# Shaping a Minibinder Against a Shewanella Tail Protein

The target is a tail protein from Shewanella, possibly a single domain of it.

Target sequence: MTTIDSIDIAVDLLWLNRDNTPRVAANMKRALNGAPLVQQTIIPAGIAMELGTKSGWMLRTEFEQLKDHAAITLTAFTLAYEGTSYNVVWDNTAGSPITGEDLFDEVGGFEKLTNVVLKFLTL

Its binding site is made of loops. Trp57, Leu103 and Phe104 offer nonpolar surface, and Ser55 offers backbone for hydrogen bonding. The site also includes basic Lys54 and Lys112 and acidic Asp105 and Glu106.

The binder is a helical miniprotein of 63 residues, with this starting sequence: GNITEREVREVRRLVREIFRLRDVDSEEAFYEQRSIIRELKRRMRRNPALRRVFRQEFKRLEQ

The two are predicted to dock like this:
Amino acid sequence: MTTIDSIDIAVDLLWLNRDNTPRVAANMKRALNGAPLVQQTIIPAGIAMELGTKSGWMLRTEFEQLKDHAAITLTAFTLAYEGTSYNVVWDNTAGSPITGEDLFDEVGGFEKLTNVVLKFLTL
Amino acid sequence: GNITEREVREVRRLVREIFRLRDVDSEEAFYEQRSIIRELKRRMRRNPALRRVFRQEFKRLEQ
């Protein structure tokens, strides 16, 4: 069961990047003699958390409600996911924090969206 | 346009597969479902009469 702020989400959401979120930022440059110069630091906060429907689908009304929430809520809120609460913001850093596909193409849009992805940053 | 019994059966089968795959948590199921959705879209573009068959079966499976 997932609740985003006060919005209950009926479809099961999968934590798409649970096992692949980096905890260390790294950068490498080359010295004039060819040796690598590596800079690494622990990422102290702002861990990306991506939830998605994959094969499931979400009603367009719920999808639009989330889009409306993301358009006005620039501060932290609670994401309750599988019994754990996270303090998050919508992740606007890489384009839209909310994407989805019409399950089927219809004039005026289909009432179900699939492959919905919701992007948050934990605080 | 006209639809055949075979076309109706195939659309219904594909819709049932979409629902079955919804509950399978695997990468293979995800990509298979996307492929089936693309195939249904292709069939309905070529023969729009199949859209009624699709909608009826989809609603039946939703209950």

All structures and binding outcomes here are computational estimates, and none has been measured. Each trial alters the parent sequence, the best design so far, and its changes carry forward only if they improve on it.

## Helix 1 and the surface around target Trp57

Trial 1 combines Arg22Leu and Phe54Thr, and predicted affinity decreases. In the parent sequence, Arg22 of helix 1 lies against target Gly56 and Trp57, while Phe54 of helix 3 meets target Phe104 and Phe110. The variant cannot be placed reliably on the target. Both replacements are shorter and may leave gaps, but their effects cannot be separated.

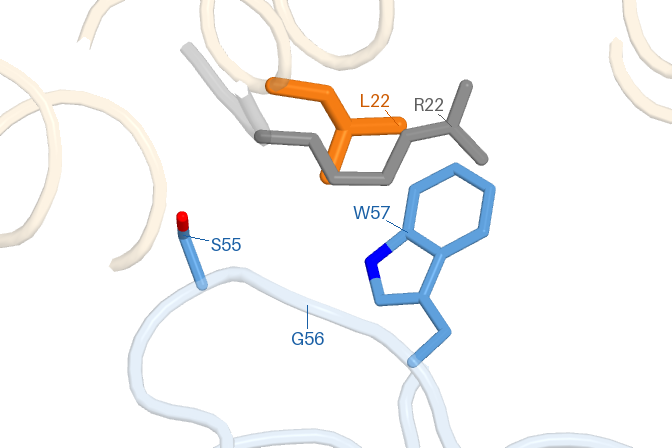
Arg22Leu is shown with target Ser55, Gly56 and Trp57, with the old side chain gray, the new one orange and target residues blue. Each close-up shows one of several predicted models, with close polar atoms joined by dashes; the discussion ignores those that don't recur across predictions.

Trial 2, Ile18Lys, is strongly disfavored by the calculation. Binder Ile18 in helix 1 touches both Trp57 and Phe104 of the target. No dependable complex emerges with lysine, but a likely explanation is the cost of stripping water from a charged group to set it between aromatic side chains.

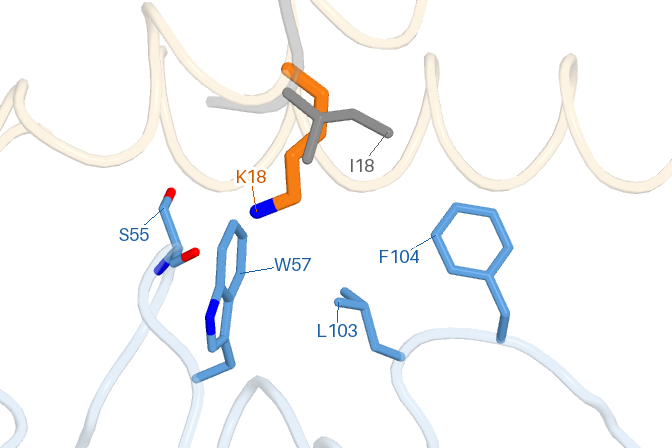
Ile18Lys is overlaid on the parent's pose beside target Ser55, Trp57, Leu103 and Phe104.

In trial 3, Leu21Asn and Arg22Ser together are predicted to impair binding. Binder Leu21 only grazes target Ser55, whereas its neighbor Arg22 rests against target Gly56 and Trp57. Smaller polar residues may cover this loop less well, although their contacts are uncertain and neither change is tested alone.

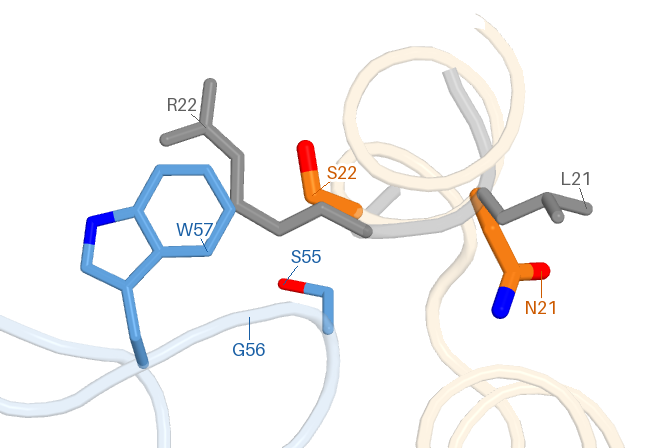
Leu21Asn and Arg22Ser appear with target Ser55, Gly56 and Trp57.

Trial 4 makes Phe19Ile, giving what is expected to be a weaker binder. Phe19 is another helix 1 residue touching target Trp57. The variant's placement is unresolved, but since isoleucine is also nonpolar, the result suggests that the size or flat face of the ring matters.

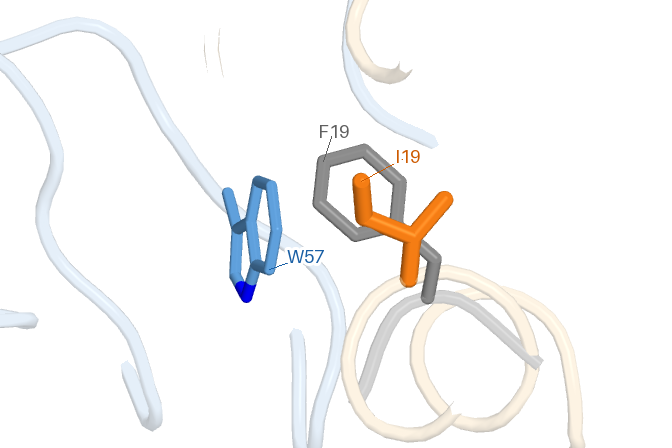
Phe19Ile is shown beside target Trp57.

## The binder's first loop and helix 3

Trial 5 pairs Asp25Leu with Glu62Tyr, and predicted affinity increases greatly. Asp25, in the loop after helix 1, touches target Leu14; the leucine instead makes a backbone hydrogen bond to target Ser55. Binder Leu21 and Ser26 gain backbone hydrogen bonds to the same serine, and Glu27 settles against target Lys54, although Gln33 loses its packing with target Ser55.

At the end of helix 3, the tyrosine replaces a salt bridge to target Lys112 with packing against that lysine and Trp57. A better seated loop could explain the gain, but this trial alone cannot assign the credit. Both changes enter the parent sequence.

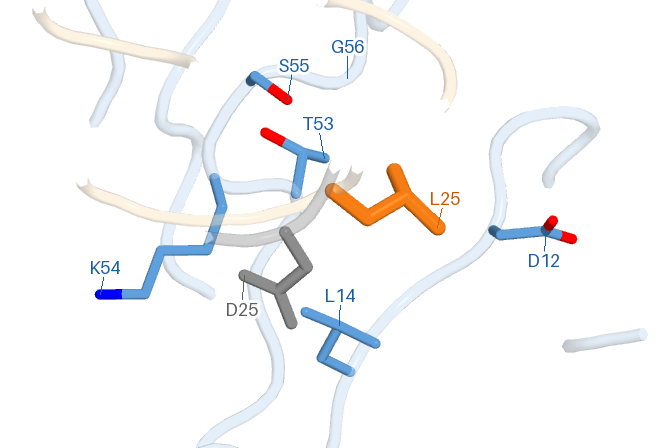
Asp25Leu is shown with target Asp12, Leu14 and Thr53 through Gly56, with the old binder overlaid on the new pose.

With Phe54Ser in trial 6, predicted affinity decreases sharply. The helix 3 phenylalanine rests against target Phe104, whereas serine finds no lasting partner. The binder shifts, bringing its Leu40 to target Phe104 and its Phe58 to target Val107. Meanwhile, binder Ile18 and Phe19 leave target Trp57, and Leu25 loses its bond to target Ser55. The ring therefore seems to help position the whole binder.

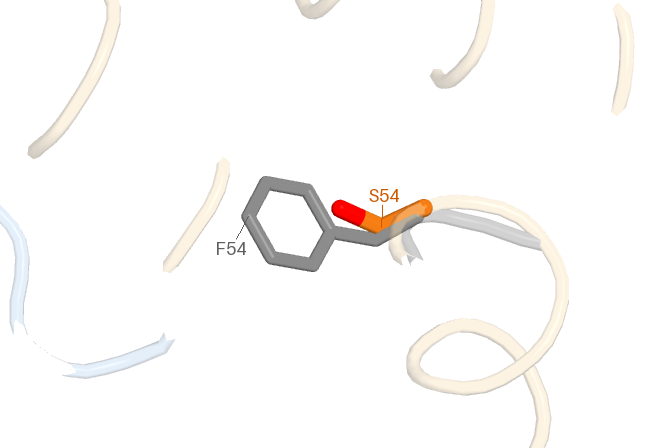
Phe54Ser is shown with the old binder overlaid on the new pose and no target residue near enough to draw.

Trial 7, Tyr62Glu, is favored by the calculation. Glutamate gives up the tyrosine's contact with target Trp57, but stays against target Lys112 and restores the salt bridge. Binder Phe58 also gains contact with target Gly108. Charge pairing appears to suit this position better than extra aromatic surface.

This variant becomes the parent sequence. It differs from the start only by Asp25Leu, so the reversal identifies the loop change as the source of the gain in trial 5.

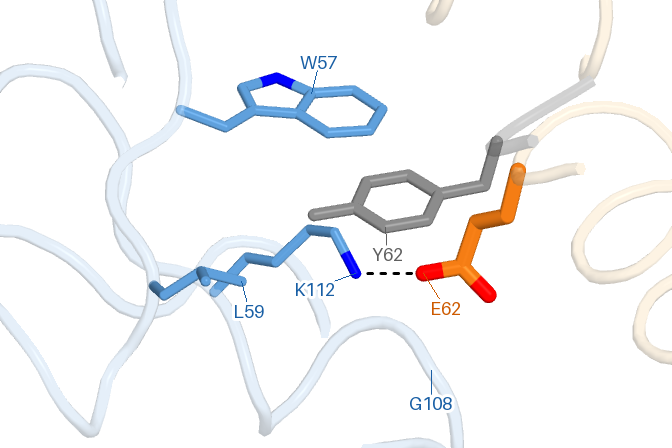
Tyr62Glu appears with target Trp57, Leu59, Gly108 and Lys112.

Trial 8 introduces Arg55Gln and Phe58Leu in helix 3, and the pair is predicted to impair binding. Arg55 forms a salt bridge with target Glu106, while neutral glutamine merely brushes target Val107. Phe58 touches target Trp57, Leu103 and Gly108, while leucine meets target Phe104 and Phe110 instead. Binder Ile18 gains contact with target Phe104, but Gln33 loses its packing with target Trp57. The missing charge, the missing ring or both could be responsible.

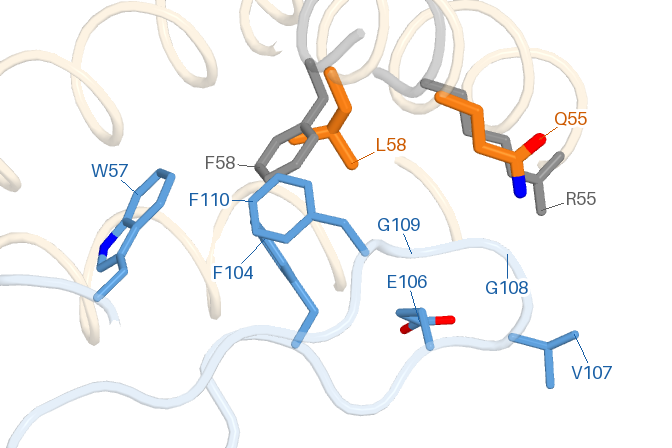
Arg55Gln and Phe58Leu are shown with target Trp57, Phe104 and Glu106 through Phe110.

## Contacts across the target's Ser55 and Phe104 loops

Trial 9 makes Arg22Asn, and the result is expected to be a much weaker binder. Like arginine, asparagine lies against target Trp57, and it adds hydrogen bonds to that residue, including its backbone. However, the binder moves: Leu25 loses the contact it has with target Asp12 in the parent sequence, and both Leu25 and Ser26 lose their backbone bonds to target Ser55. The new local bonds apparently come at the expense of the loop's fit.

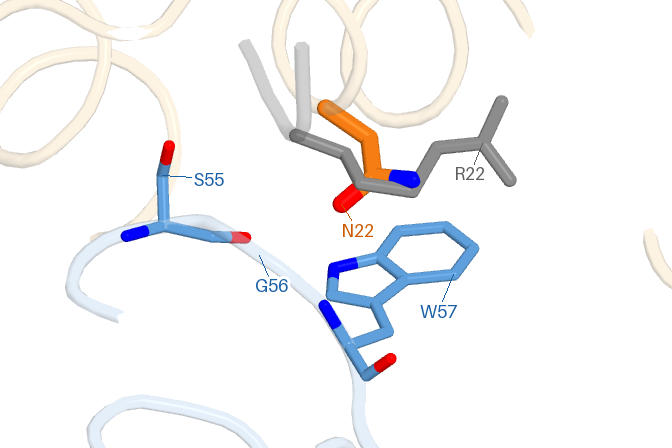
Arg22Asn is shown beside target Ser55, Gly56 and Trp57.

In trial 10, Lys41Tyr with Phe58Ser is strongly disfavored by the calculation. Lys41 of helix 2 lies along target Phe104 and forms a salt bridge with target Asp105, a double role suited to a hydrocarbon chain with a charged tip. Tyrosine lacks that charge, and serine removes the binder ring that reaches target Trp57, Leu103 and Gly108. The variant has no trustworthy placement, and either loss may contribute.

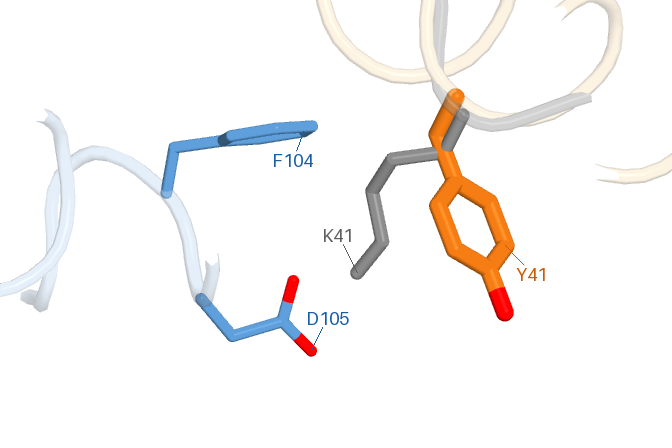
Lys41Tyr is overlaid on the parent's pose near target Phe104 and Asp105.

Trial 11 combines Phe19Val and Leu25Glu, with a large decrease in predicted affinity. Valine removes a helix 1 ring from beside target Trp57. Glutamate puts negative charge where Leu25 touches target Asp12 and bonds through backbone to target Ser55. Repulsion from Asp12 would also fit the earlier benefit of replacing binder Asp25. That remains an inference, since the new complex is uncertain and the changes come together.

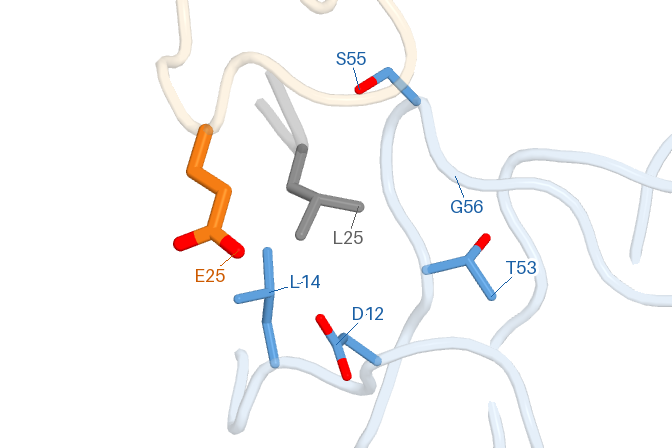
Leu25Glu appears with target Asp12, Leu14, Thr53, Ser55 and Gly56.

Phe58Glu, in trial 12, is predicted to impair binding. Where the helix 3 ring fits against target Trp57, Leu103 and Gly108, glutamate only skims target Gly108 and Lys112. Binder Gln33 also moves its packing from target Trp57 to Ser55. No salt bridge to the lysine appears, so the change seems to surrender nonpolar contact for little return.

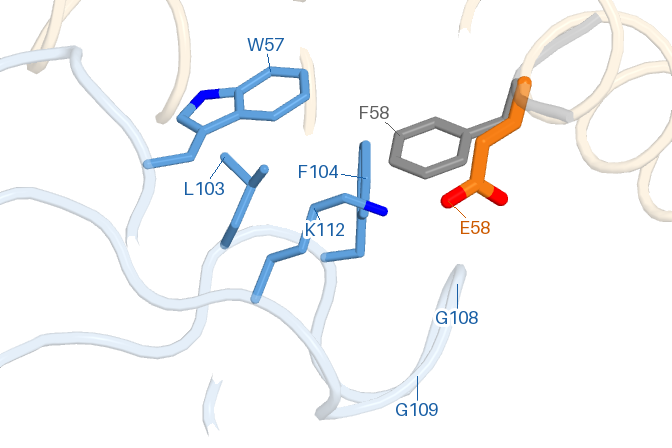
Phe58Glu is shown with target Trp57, Leu103, Phe104, Gly108, Gly109 and Lys112.

Trial 13 makes Leu21Ile in helix 1, and predicted affinity decreases. Both residues make a backbone hydrogen bond to target Ser55, but with isoleucine, binder Ser26 loses its own. Binder Gln33 also trades packing against target Trp57 for Leu103 and Thr114. Isoleucine branches closer to the backbone than leucine does, which may disturb the nearby loop.

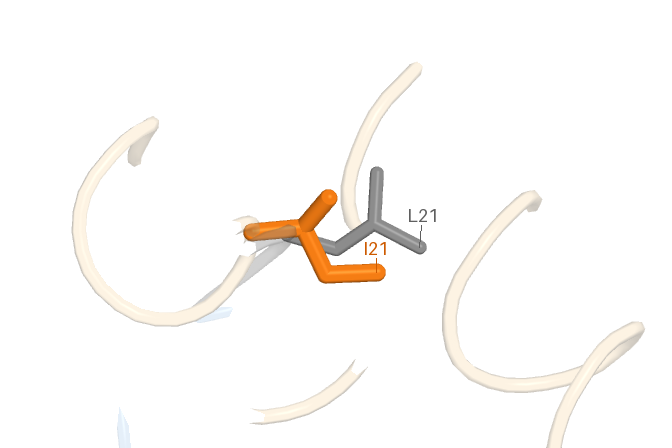
Leu21Ile is shown with no target residue close enough to draw.

## Helices 2 and 3 along target Leu103 to Glu106

The calculation strongly disfavors Arg55Gly, the change in trial 14. Glycine removes the side chain that pairs with target Glu106, and its flexibility may also loosen helix 3. No reliable bound arrangement is available to help distinguish these effects.

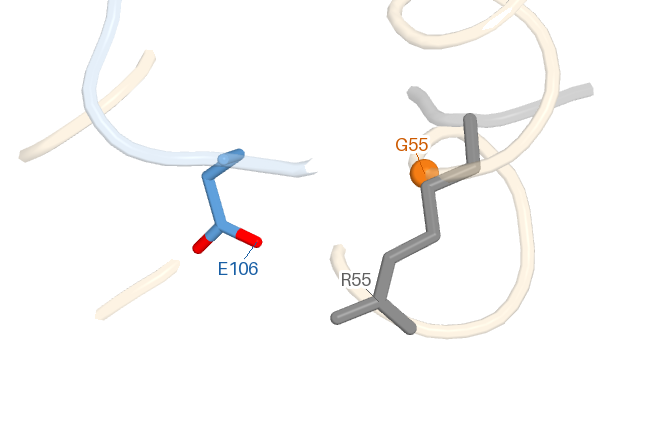
Arg55Gly is overlaid on the parent's pose beside target Glu106.

Trial 15, Ile37Leu, leaves predicted affinity about the same. Either side chain reaches from helix 2 to target Leu103 and Phe104, although binder Ile18 loses contact with target Trp57 in the variant. This patch seems to accept either shape of a similarly sized nonpolar residue. The parent sequence keeps isoleucine.

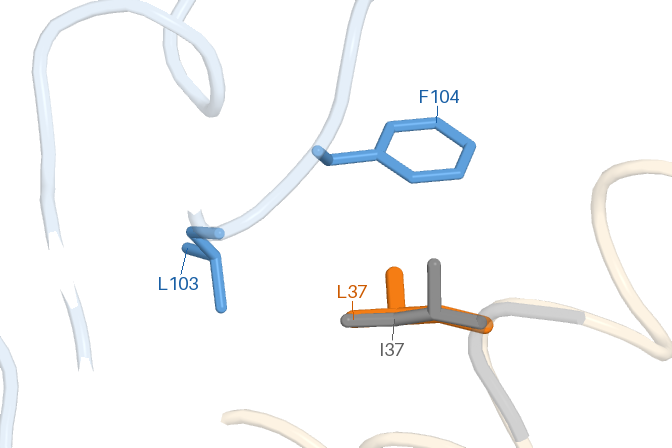
Ile37Leu appears with target Leu103 and Phe104.

Trial 16 makes Arg55Ala, which is predicted to impair binding severely. The salt bridge to target Glu106 disappears, and alanine makes no persistent contact. Packing is also lost between binder Gln33 and target Trp57, and between binder Phe58 and target Gly108. Because alanine suits helices well, the result points to arginine's reach and charge, and suggests that flexibility alone does not explain the glycine outcome.

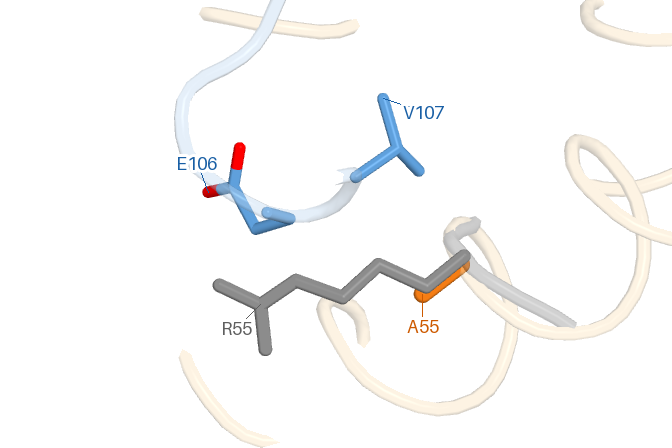
Arg55Ala is shown near target Glu106 and Val107, with the old binder overlaid on the new pose.

With Arg51Asn in trial 17, predicted affinity is essentially unchanged. Binder Arg51, a helical turn from Arg55, also forms a salt bridge with target Glu106, while asparagine has no regular partner. Binder Gln33 gains contact with target Leu103, and Phe58 exchanges target Gly108 for Phe110. This bridge may be dispensable because Arg55 still pairs with the same glutamate. The change is not carried forward.

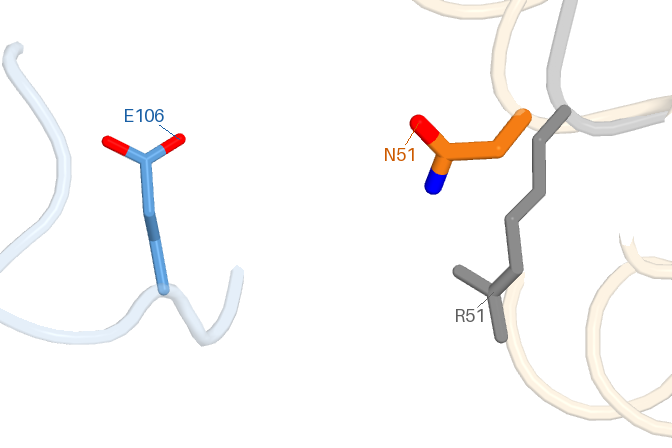
Arg51Asn is shown beside target Glu106.

Trial 18 pairs Glu27Val with Phe54Tyr, and the variant is expected to be a far weaker binder. Glu27 of helix 2 lies against target Lys54 and forms a salt bridge that valine cannot make. Tyrosine adds a hydroxyl to the ring touching target Phe104, where it might crowd the interface or lack a bonding partner. The binding geometry is unclear, and neither change can be singled out.

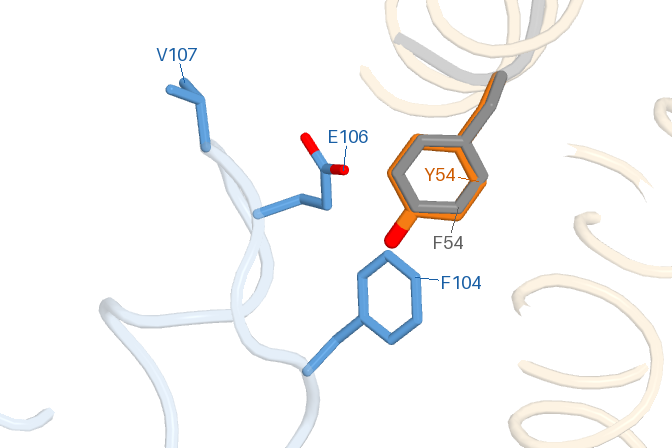
Phe54Tyr is overlaid on the parent's pose near target Phe104, Glu106 and Val107.

## The whole interface

The best design is the parent sequence established in trial 7. It carries only Asp25Leu, has a confidently modelled interface and is expected to be a much stronger binder than the start.

Final sequence: GNITEREVREVRRLVREIFRLRDVLSEEAFYEQRSIIRELKRRMRRNPALRRVFRQEFKRLEQ

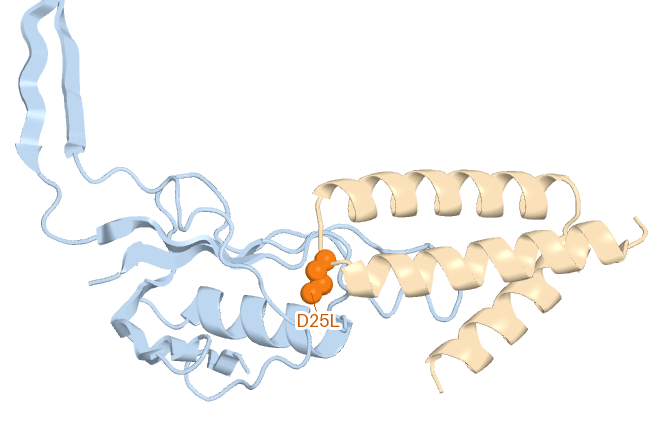
The final complex shows the target in pale blue and the binder in pale orange, with the Asp25Leu side chain as orange spheres.

The predictions favor a binder that seats its first loop against target Ser55, with backbone hydrogen bonds from positions 21, 25 and 26. Leucine is preferred to aspartate at 25, beside target Asp12, and to isoleucine at 21. Arginine at 22 appears to support this arrangement.

They also favor nonpolar cover for target Trp57, Leu103 and Phe104. The binder supplies it with isoleucine at 18, phenylalanine at 19, 54 and 58, and either isoleucine or leucine at 37. Binder Phe30, Gln33, Arg34 and Met44 contact the target too, but no trial tests them.

Among the charged positions, the calculation favors Arg55 opposite target Glu106 and Glu62 opposite target Lys112, while binder Arg51 can give way to asparagine. Binder Glu27 and Lys41 make complementary salt bridges, though they are tested only alongside other changes.

The predictions argue against lysine at 18, glutamate at 58, small side chains at 54 or 55, and any added hydrogen bond that draws the binder's loop away from target Ser55.